A tyrosine in a loop, flanked by two glycines, is the most distinctive residue of the site approached here. The target is a phosphotyrosine protein phosphatase I domain-containing protein from the Parcubacteria group, and the binder is an 85-residue minibinder. All structures and binding effects are computed rather than measured, so they may be mistaken.

Target sequence: MKILFVCEGNINRSQMASTLFKALVPEAEVLSAGVYADHPGEFLSAVSEGSIAAMKELGFDMSSNIITQLTREMVEAADKVILVGSVPGGSIPEYLKNSVKLETWDVPDPGYGQISIEAARDMILKDVKQLAEKLK

Starting design: DDEDEDEDEDGGGKIGKLEAQQAFFILAQMLEKSLEKALEMLKSFNRRQLRYVVRKYENILKYHEDKEEIAKFKIAVKVAKELLQ

Computed backbone of the complex, before any changes:
């Protein structure tokens, strides 16, 4: 099964969600991307310290993760797509919005200071656990 | 990565004291509701906040598809650049 986690920037929420889901469902192919990726193609460590540190607390090393811009082809290739939460910068593209594969979560973007990264991580862990149970 | 060289250049009031990403979040919410009120709000942004608006919307505009939002984002960028001069 190929599962795609999406957020706005691909530096916090979708990176944490994909890492946690892969740990719970190691047989899955797990990807992440941003609708409006921050510095696509760069290592996460070049852009973000917060999500790397928050995940290190749980024993995960995200420093070498690549920031990835969402494409139509990624959505088409996935079996399931999770929009981890709000995209304050603007509307999401139609190929994502109208996808029958899309499930939407309600995790605020910690990159705008609306929630701490640790609180977002803990919300995501809960949602990821529920998703992993559902897919058994 | 935030440089503090411009923190003394403020656009005024309570908005000028916010981190740039927090100011952008408030602007984005207002822009959805009222272009006119959002443009008025930009007049209160400091230079660091205005630069963040420009960078953020220019990145969004690379991939954005909604024509009405594209028009609003382009106007916001134009006004922010004018205020930076």
């Amino acid at each position: 099964m190929k599962i795609l986690f999406v957020c706005e920037g691909n530096i916090n929420r979708s990176q944490m969600a994909s890492t946690l889901f892969k740990a719970l469902v190691p047989e899955a192919e797990v990807l992440s991307a941003g609708v409006y990726a921050d510095h696509p193609g760069e290592f996460l460590s070049a852009v973000s310290e917060g999500s790397i540190a928050a995940m290190k607390e749980l024993g995960f090393d995200m420093s070498s993760n690549i920031i990835t811009q969402l494409t139509r082809e990624m959505v088409e290739a996935a079996d399931k797509v999770i929009l981890v939460g709000s995209v304050p910068g603007g509307s999401i593209p139609e190929y994502l919005k109208n996808s029958v594969k899309l499930e939407t979560w309600d995790v605020p973007d910690p990159g705008y200071g609306q929630i701490s990264i640790e609180a977002a991580r803990d919300m995501i862990l809960k949602d990821v656990k529920q998703l992993a149970e559902k897919l058994k | 990565d935030d440089e503090d060289e411009d923190e003394d250049e403020d656009g005024g009031g309570k908005i000028g004291k916010l981190e740039a990403q927090q100011a952008f979040f408030i602007l984005a919410q207002m822009l959805e509701k009222s272009l006119e009120k959002a443009l008025e709000m930009l007049k209160s942004f400091n230079r660091r906040q205005l630069r963040y608006v420009v960078r953020k919307y220019e990145n969004i505009l690379k991939y954005h598809e909604d024509k009405e939002e594209i028009a609003k984002f382009k106007i916001a960028v134009k006004v922010a650049k004018e205020l930076l001069q």

At the start, binder residues Q21, F24 and F25 in helix 1 gather around that tyrosine, target Y112. Binder helix 3 runs past target Y36 and D38, while the following loop and helix 4 meet the target's G90–E94 stretch. Each variant is made from, and compared with, the best design so far, called the working design.

## Variant 1

With A28→V and Y57→S, the design ranks far worse. Originally, A28 in helix 1 grazes target P88, and Y57 in helix 3 grazes target G89. The variant cannot be placed reliably on the target. Valine may crowd the loop, or losing the tyrosine ring may loosen the binder's core. Neither replacement is kept.

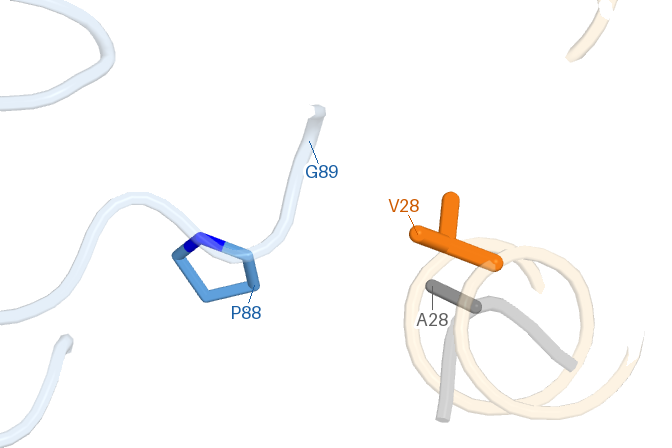
A28→V beside target P88 and G89, with the old side chain gray, the new one orange and target residues blue. Throughout, dashed lines are the polar contacts of just the one model drawn; some don't hold up in repeat predictions, and the text doesn't count them.

## Variant 2

K17→R leaves predicted binding about the same. Neither side chain at this binder loop position makes a lasting contact with the target, and the charge is preserved. K17 stays.

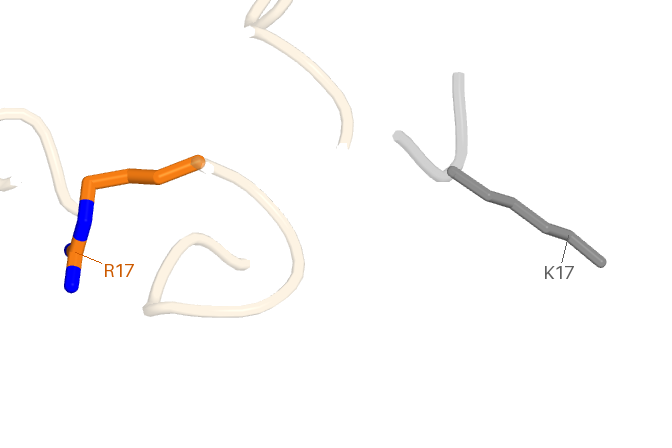
K17→R, with the old binder laid onto the new pose and no target residue close enough to draw.

## Variant 3

F24→G with I60→F is expected to give a far weaker binder. F24 in helix 1 normally rests against target G89 and Y112, and I60 in helix 3 against target Y36 and G89. No dependable arrangement emerges afterwards. Glycine removes a hydrophobic surface and tends to destabilize helices, while phenylalanine may overfill the isoleucine's space. Both are dropped.

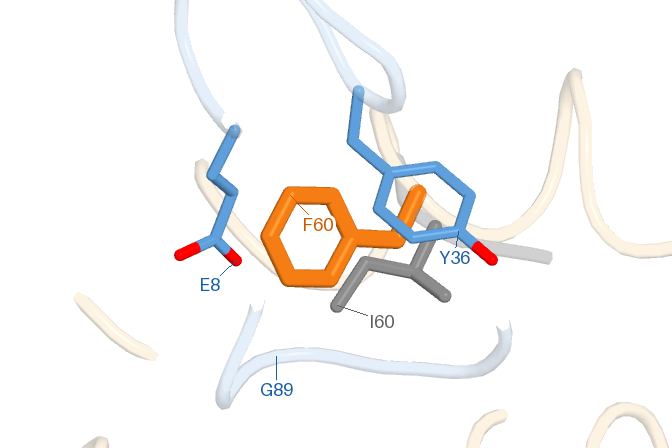
I60→F with target E8, Y36 and G89.

## Variant 4

Predicted affinity falls sharply with F25→R, E69→R and F73→Y. Binder F25 had nestled against target P88, Y112 and Q114. In helix 4, E69 had hydrogen-bonded to target S91, and F73 had skimmed target G89 and G90. The new complex is too uncertain to interpret, but burying a charge at 25 or reversing one at 69 could be costly. The working design stands.

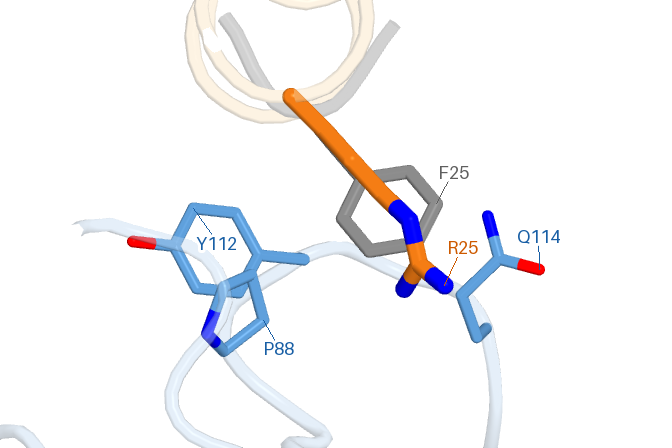
F25→R with target P88, Y112 and Q114.

## Variant 5

D66→F ranks about level with the working design. The loop aspartate only brushes target S91, whereas phenylalanine lies along S91, I92, P93 and E94. Binder R55 also gains a salt bridge to target D38. These added contacts bring no clear benefit and do not explain the tie. D66 remains.

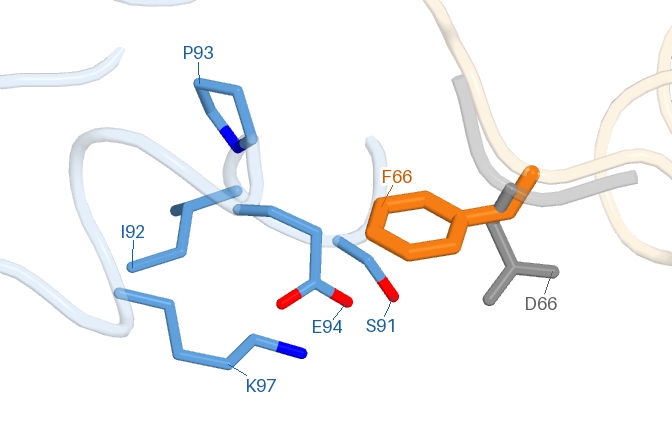
D66→F with target S91, I92, P93, E94 and K97.

## Variant 6

F73→Q comes out behind in the prediction. The ring lightly touched target G89 and G90, and glutamine just reaches G89. Binder H64 shifts its packing from target G90 to Y36, and binder Y63 loses Y36. Binder E69 gives up its hydrogen bond to the target S91 backbone and sits near the like-charged target E94. This rearrangement may account for the setback, and the variant is set aside.

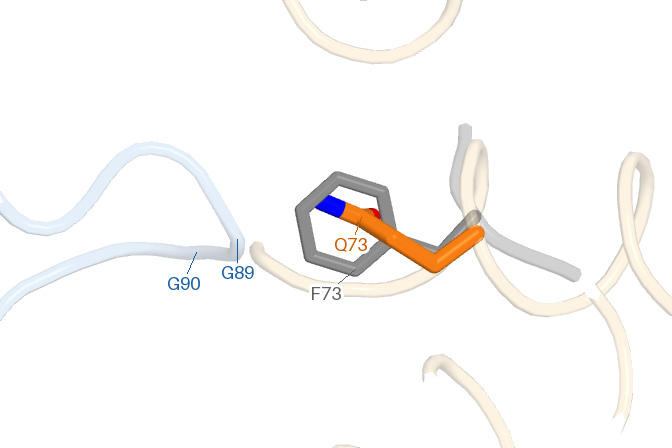
F73→Q with target G89 and G90.

## Variant 7

Combining Q21→R, E32→R and F73→Q makes predicted binding stronger. R21 keeps the glutamine's contact with target Y112 and adds a hydrogen bond to the target P110 backbone. Also in helix 1, R32 just reaches target V87, G90 and S91, where glutamate had no stable partner. Q73 now hydrogen-bonds to the target G89 backbone.

Arginine and glutamine can both donate hydrogen bonds to exposed loop carbonyls, which may explain the gain. Since F73→Q alone ranked worse, the arginines probably matter, though their shares are unknown. All three enter the working design.

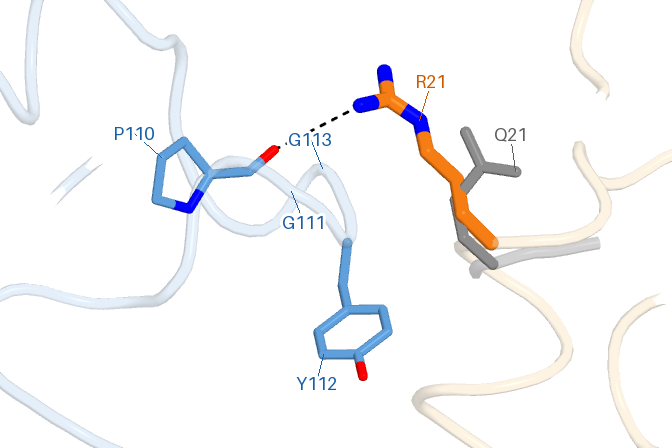
Q21→R with target P110, G111, Y112 and G113.

## Variant 8

The pair K56→Y and H64→Y ranks far worse. K56 in helix 3 had formed a salt bridge with target D38 and a hydrogen bond with Y112. H64, in the following loop, had hydrogen-bonded to target Y36 and rested against Y36 and G90. The variant has no trustworthy placement. Lost charge pairing or two bulky rings could be responsible, and neither replacement is retained.

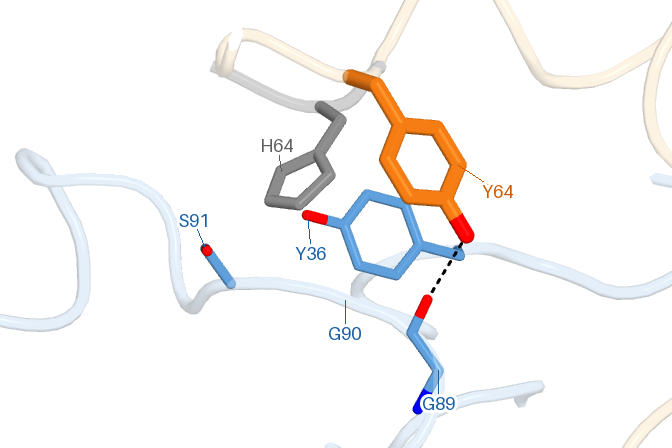
H64→Y with target Y36, G89, G90 and S91.

## Variant 9

H64→R together with D66→E falls far behind in the prediction, and the binding arrangement becomes uncertain. A long, charged arginine may fit poorly where histidine sat between target Y36 and G90. D66 only brushed target S91 and tolerated phenylalanine, so position 64 is the likelier cause, though it is not isolated. Both are discarded.

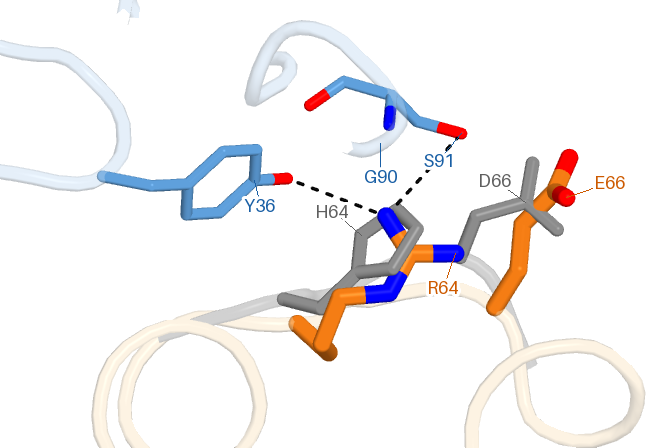
H64→R and D66→E with target Y36, G90 and S91.

## Variant 10

With F24→N, F25→L and R32→A, predicted binding is much weaker, and no reliable complex forms in the model. The replacements remove both rings that lay against target Y112, along with the arginine's slight reach toward target V87, G90 and S91. Smaller side chains probably cannot cover the same surface. The working design is unchanged.

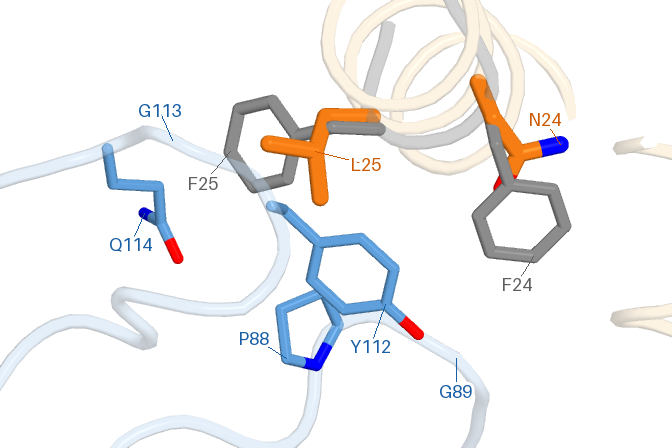
F25→L and F24→N, laid onto the earlier design's pose, with target P88, G89, Y112, G113 and Q114.

## Variant 11

H64→L raises predicted affinity. Leucine gives up the histidine's hydrogen bond to target Y36 and its contact with G90, but still leans on Y36. Binder E69 also settles against target S91. A moderately sized nonpolar side chain may suit this spot better than a polar one that must shed water. L64 is carried forward.

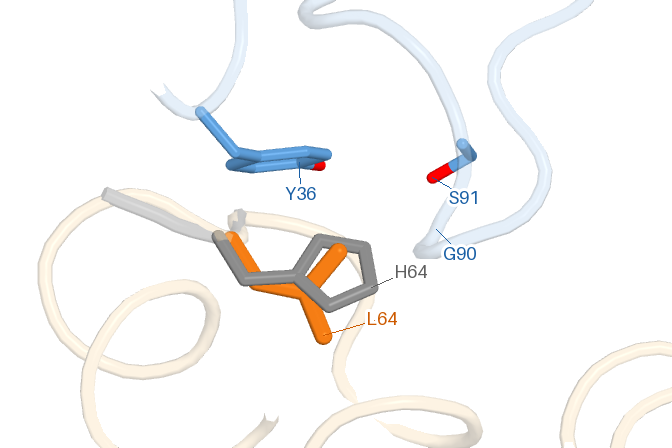
H64→L with target Y36, G90 and S91.

## Variant 12

E3→D makes no appreciable difference to the ranking. Both acids, near the binder's N terminus, lack a consistent target partner. E3 stays.

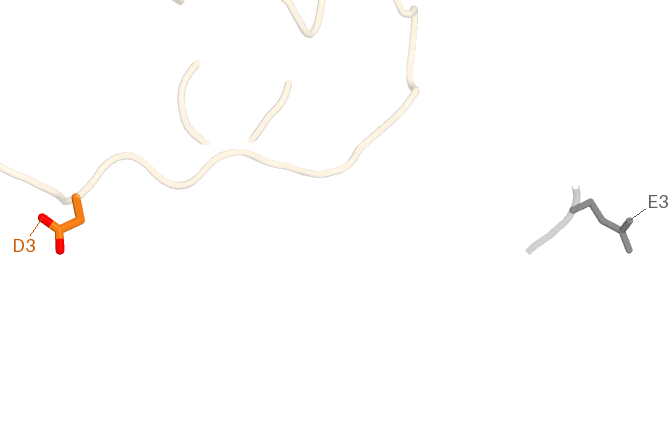
E3→D, with the old binder laid onto the new pose and no target residue close enough to draw.

## Variant 13

The design carrying Y63→F, E65→L and E69→D ranks far worse. F63 in helix 3 keeps the tyrosine's contacts with target Y36 and Q69. Loop position 65 moves from target P93 to Y36, which binder L64 no longer touches. The shorter D69 keeps its hydrogen bonds to target S91 but loses the close packing, and binder K56 gains a salt bridge to target E8. These modest shifts do not fully explain so large a drop. None of the replacements is kept.

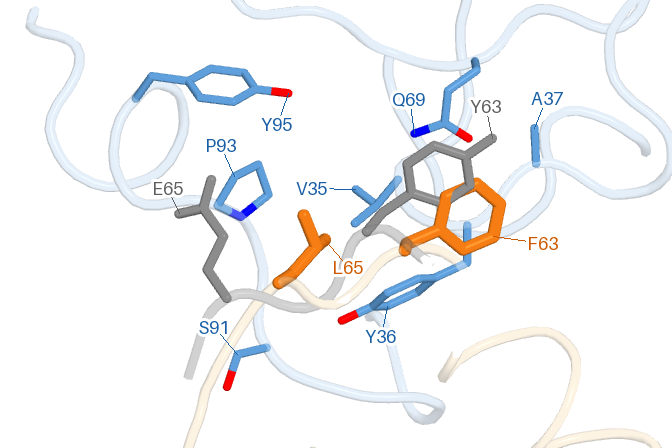
Y63→F and E65→L with target V35, Y36, A37, Q69, S91, P93 and Y95.

## Variant 14

K14→R with I26→A comes out ahead in the prediction. The loop lysine had no regular partner, but R14 lies against target H39 and V47, forms a salt bridge with E42 and makes a backbone-to-backbone hydrogen bond with V47. Position 26 in helix 1 stays out of the interface.

Elsewhere, binder I15 meets target I11, binder K56 pairs with target E8, and R21 moves its hydrogen bond from the target P110 backbone to that of G111. Some packing is lost, by K56 against target Y112 and by L64 against target Y36. The newly anchored loop is a plausible source of the gain, although A26 may contribute indirectly. Both replacements join the working design.

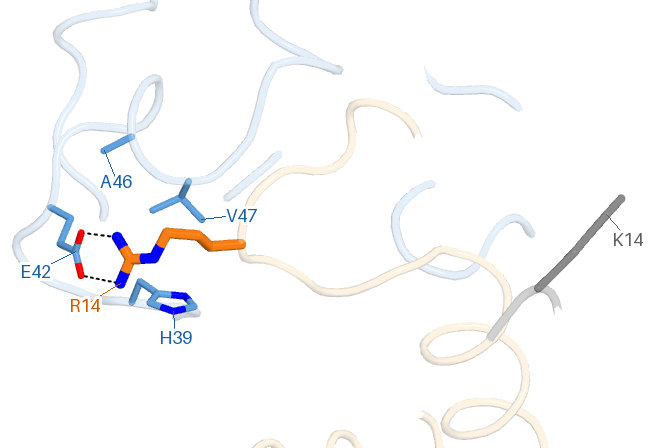
K14→R, with the old binder laid onto the new pose, beside target H39, E42, A46 and V47.

## Variant 15

R14→P, I15→A and R21→K yield what is expected to be a weaker binder. P14 loses all the arginine's contacts, and A15 no longer reaches target I11 and S48. K21 lies against target Y112 without the hydrogen bond to G111. Binder R55 and K56 also lose salt bridges to target D38 and E8, respectively. The pattern suggests that anchoring the loop is useful, and the variant is not adopted.

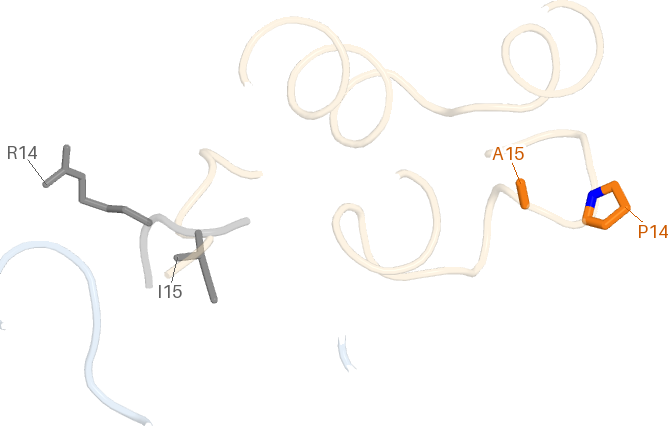
R14→P and I15→A, with the old binder laid onto the new pose and no target residue close enough to draw.

## Variant 16

Predicted affinity drops steeply with R21→E and F24→P. Both positions disengage, giving up the hydrogen bond to target G111 and the packing against G89 and Y112. Binder Q22 meets Y112 instead, and R14 loses its hold on target H39, E42 and V47. Glutamate cannot donate the lost hydrogen bond, and proline probably distorts helix 1. Both are dropped.

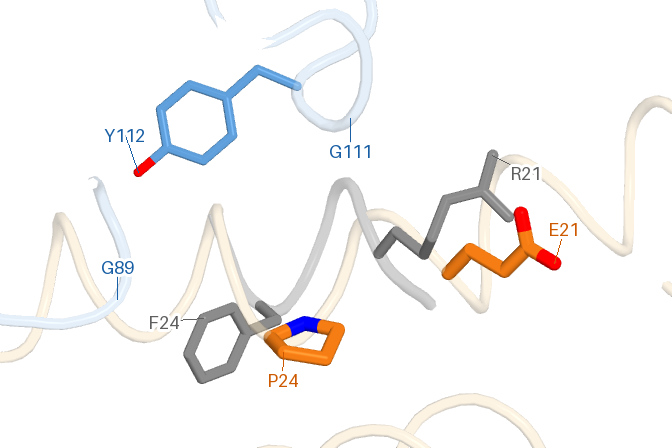
R21→E and F24→P with target G89, G111 and Y112.

## Variant 17

R21→K, N59→S and E65→D together rank worse. K21 again trades the target G111 hydrogen bond for contact with Y112. In helix 3, S59 merely grazes target A37, whose backbone the asparagine had hydrogen-bonded. D65 preserves the contacts with target P93 and E94. The binder shifts, and R32 gains hydrogen bonds to the target V87 and G90 backbones, but R14 loses target H39, E42 and V47. The losses appear to outweigh the gains, and the working design is retained.

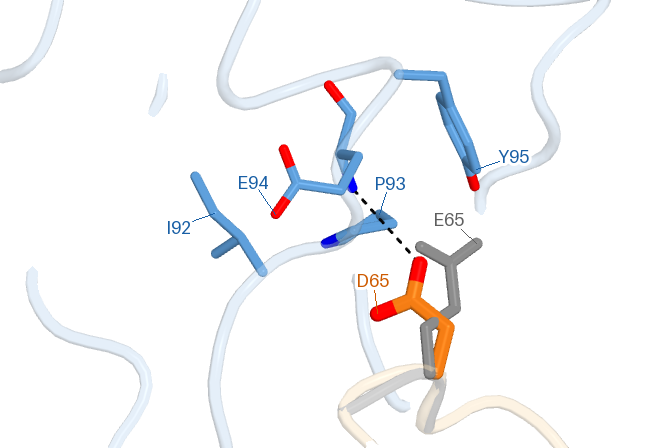
E65→D with target I92, P93, E94 and Y95.

## The resulting design

The best design is variant 14, carrying K14→R, Q21→R, I26→A, E32→R, H64→L and F73→Q. It ranks far better than the start, and its interface is predicted with confidence.

Final sequence: DDEDEDEDEDGGGRIGKLEARQAFFALAQMLRKSLEKALEMLKSFNRRQLRYVVRKYENILKYLEDKEEIAKQKIAVKVAKELLQ

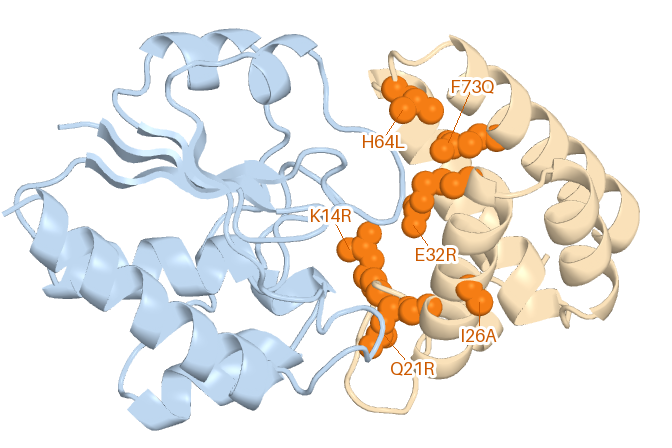
The whole final complex, with the target pale blue, the binder pale orange and side chains that differ from the start as orange spheres.

## What the target wants

The predictions favor a hydrophobic center: binder F24 and F25 against target Y112, P88 and G89, and binder I60 and Y63 against target Y36. Leucine is preferred to histidine at binder position 64, ending up beside target G90.

Around this center, they favor side chains that hydrogen-bond to the target's loop backbones: R21 to G111, R32 to P88, N59 to A37, E69 to S91 and Q73 to G89. Q73 is supported only in company with R21 and R32. Positive binder residues meet the target's acids, R14 with E42, R55 with D38 and K56 with E8, while binder I15 covers target I11 and S48.

The predictions disfavor designs that remove the rings at 24 or 25, enlarge 60, put tyrosine or arginine at 64, or replace R14, R21, K56 or E69. These warnings come from combined replacements, so individual blame remains uncertain. The replacements tried singly at 3, 17 and 66 offer no predicted advantage, even where they add contacts.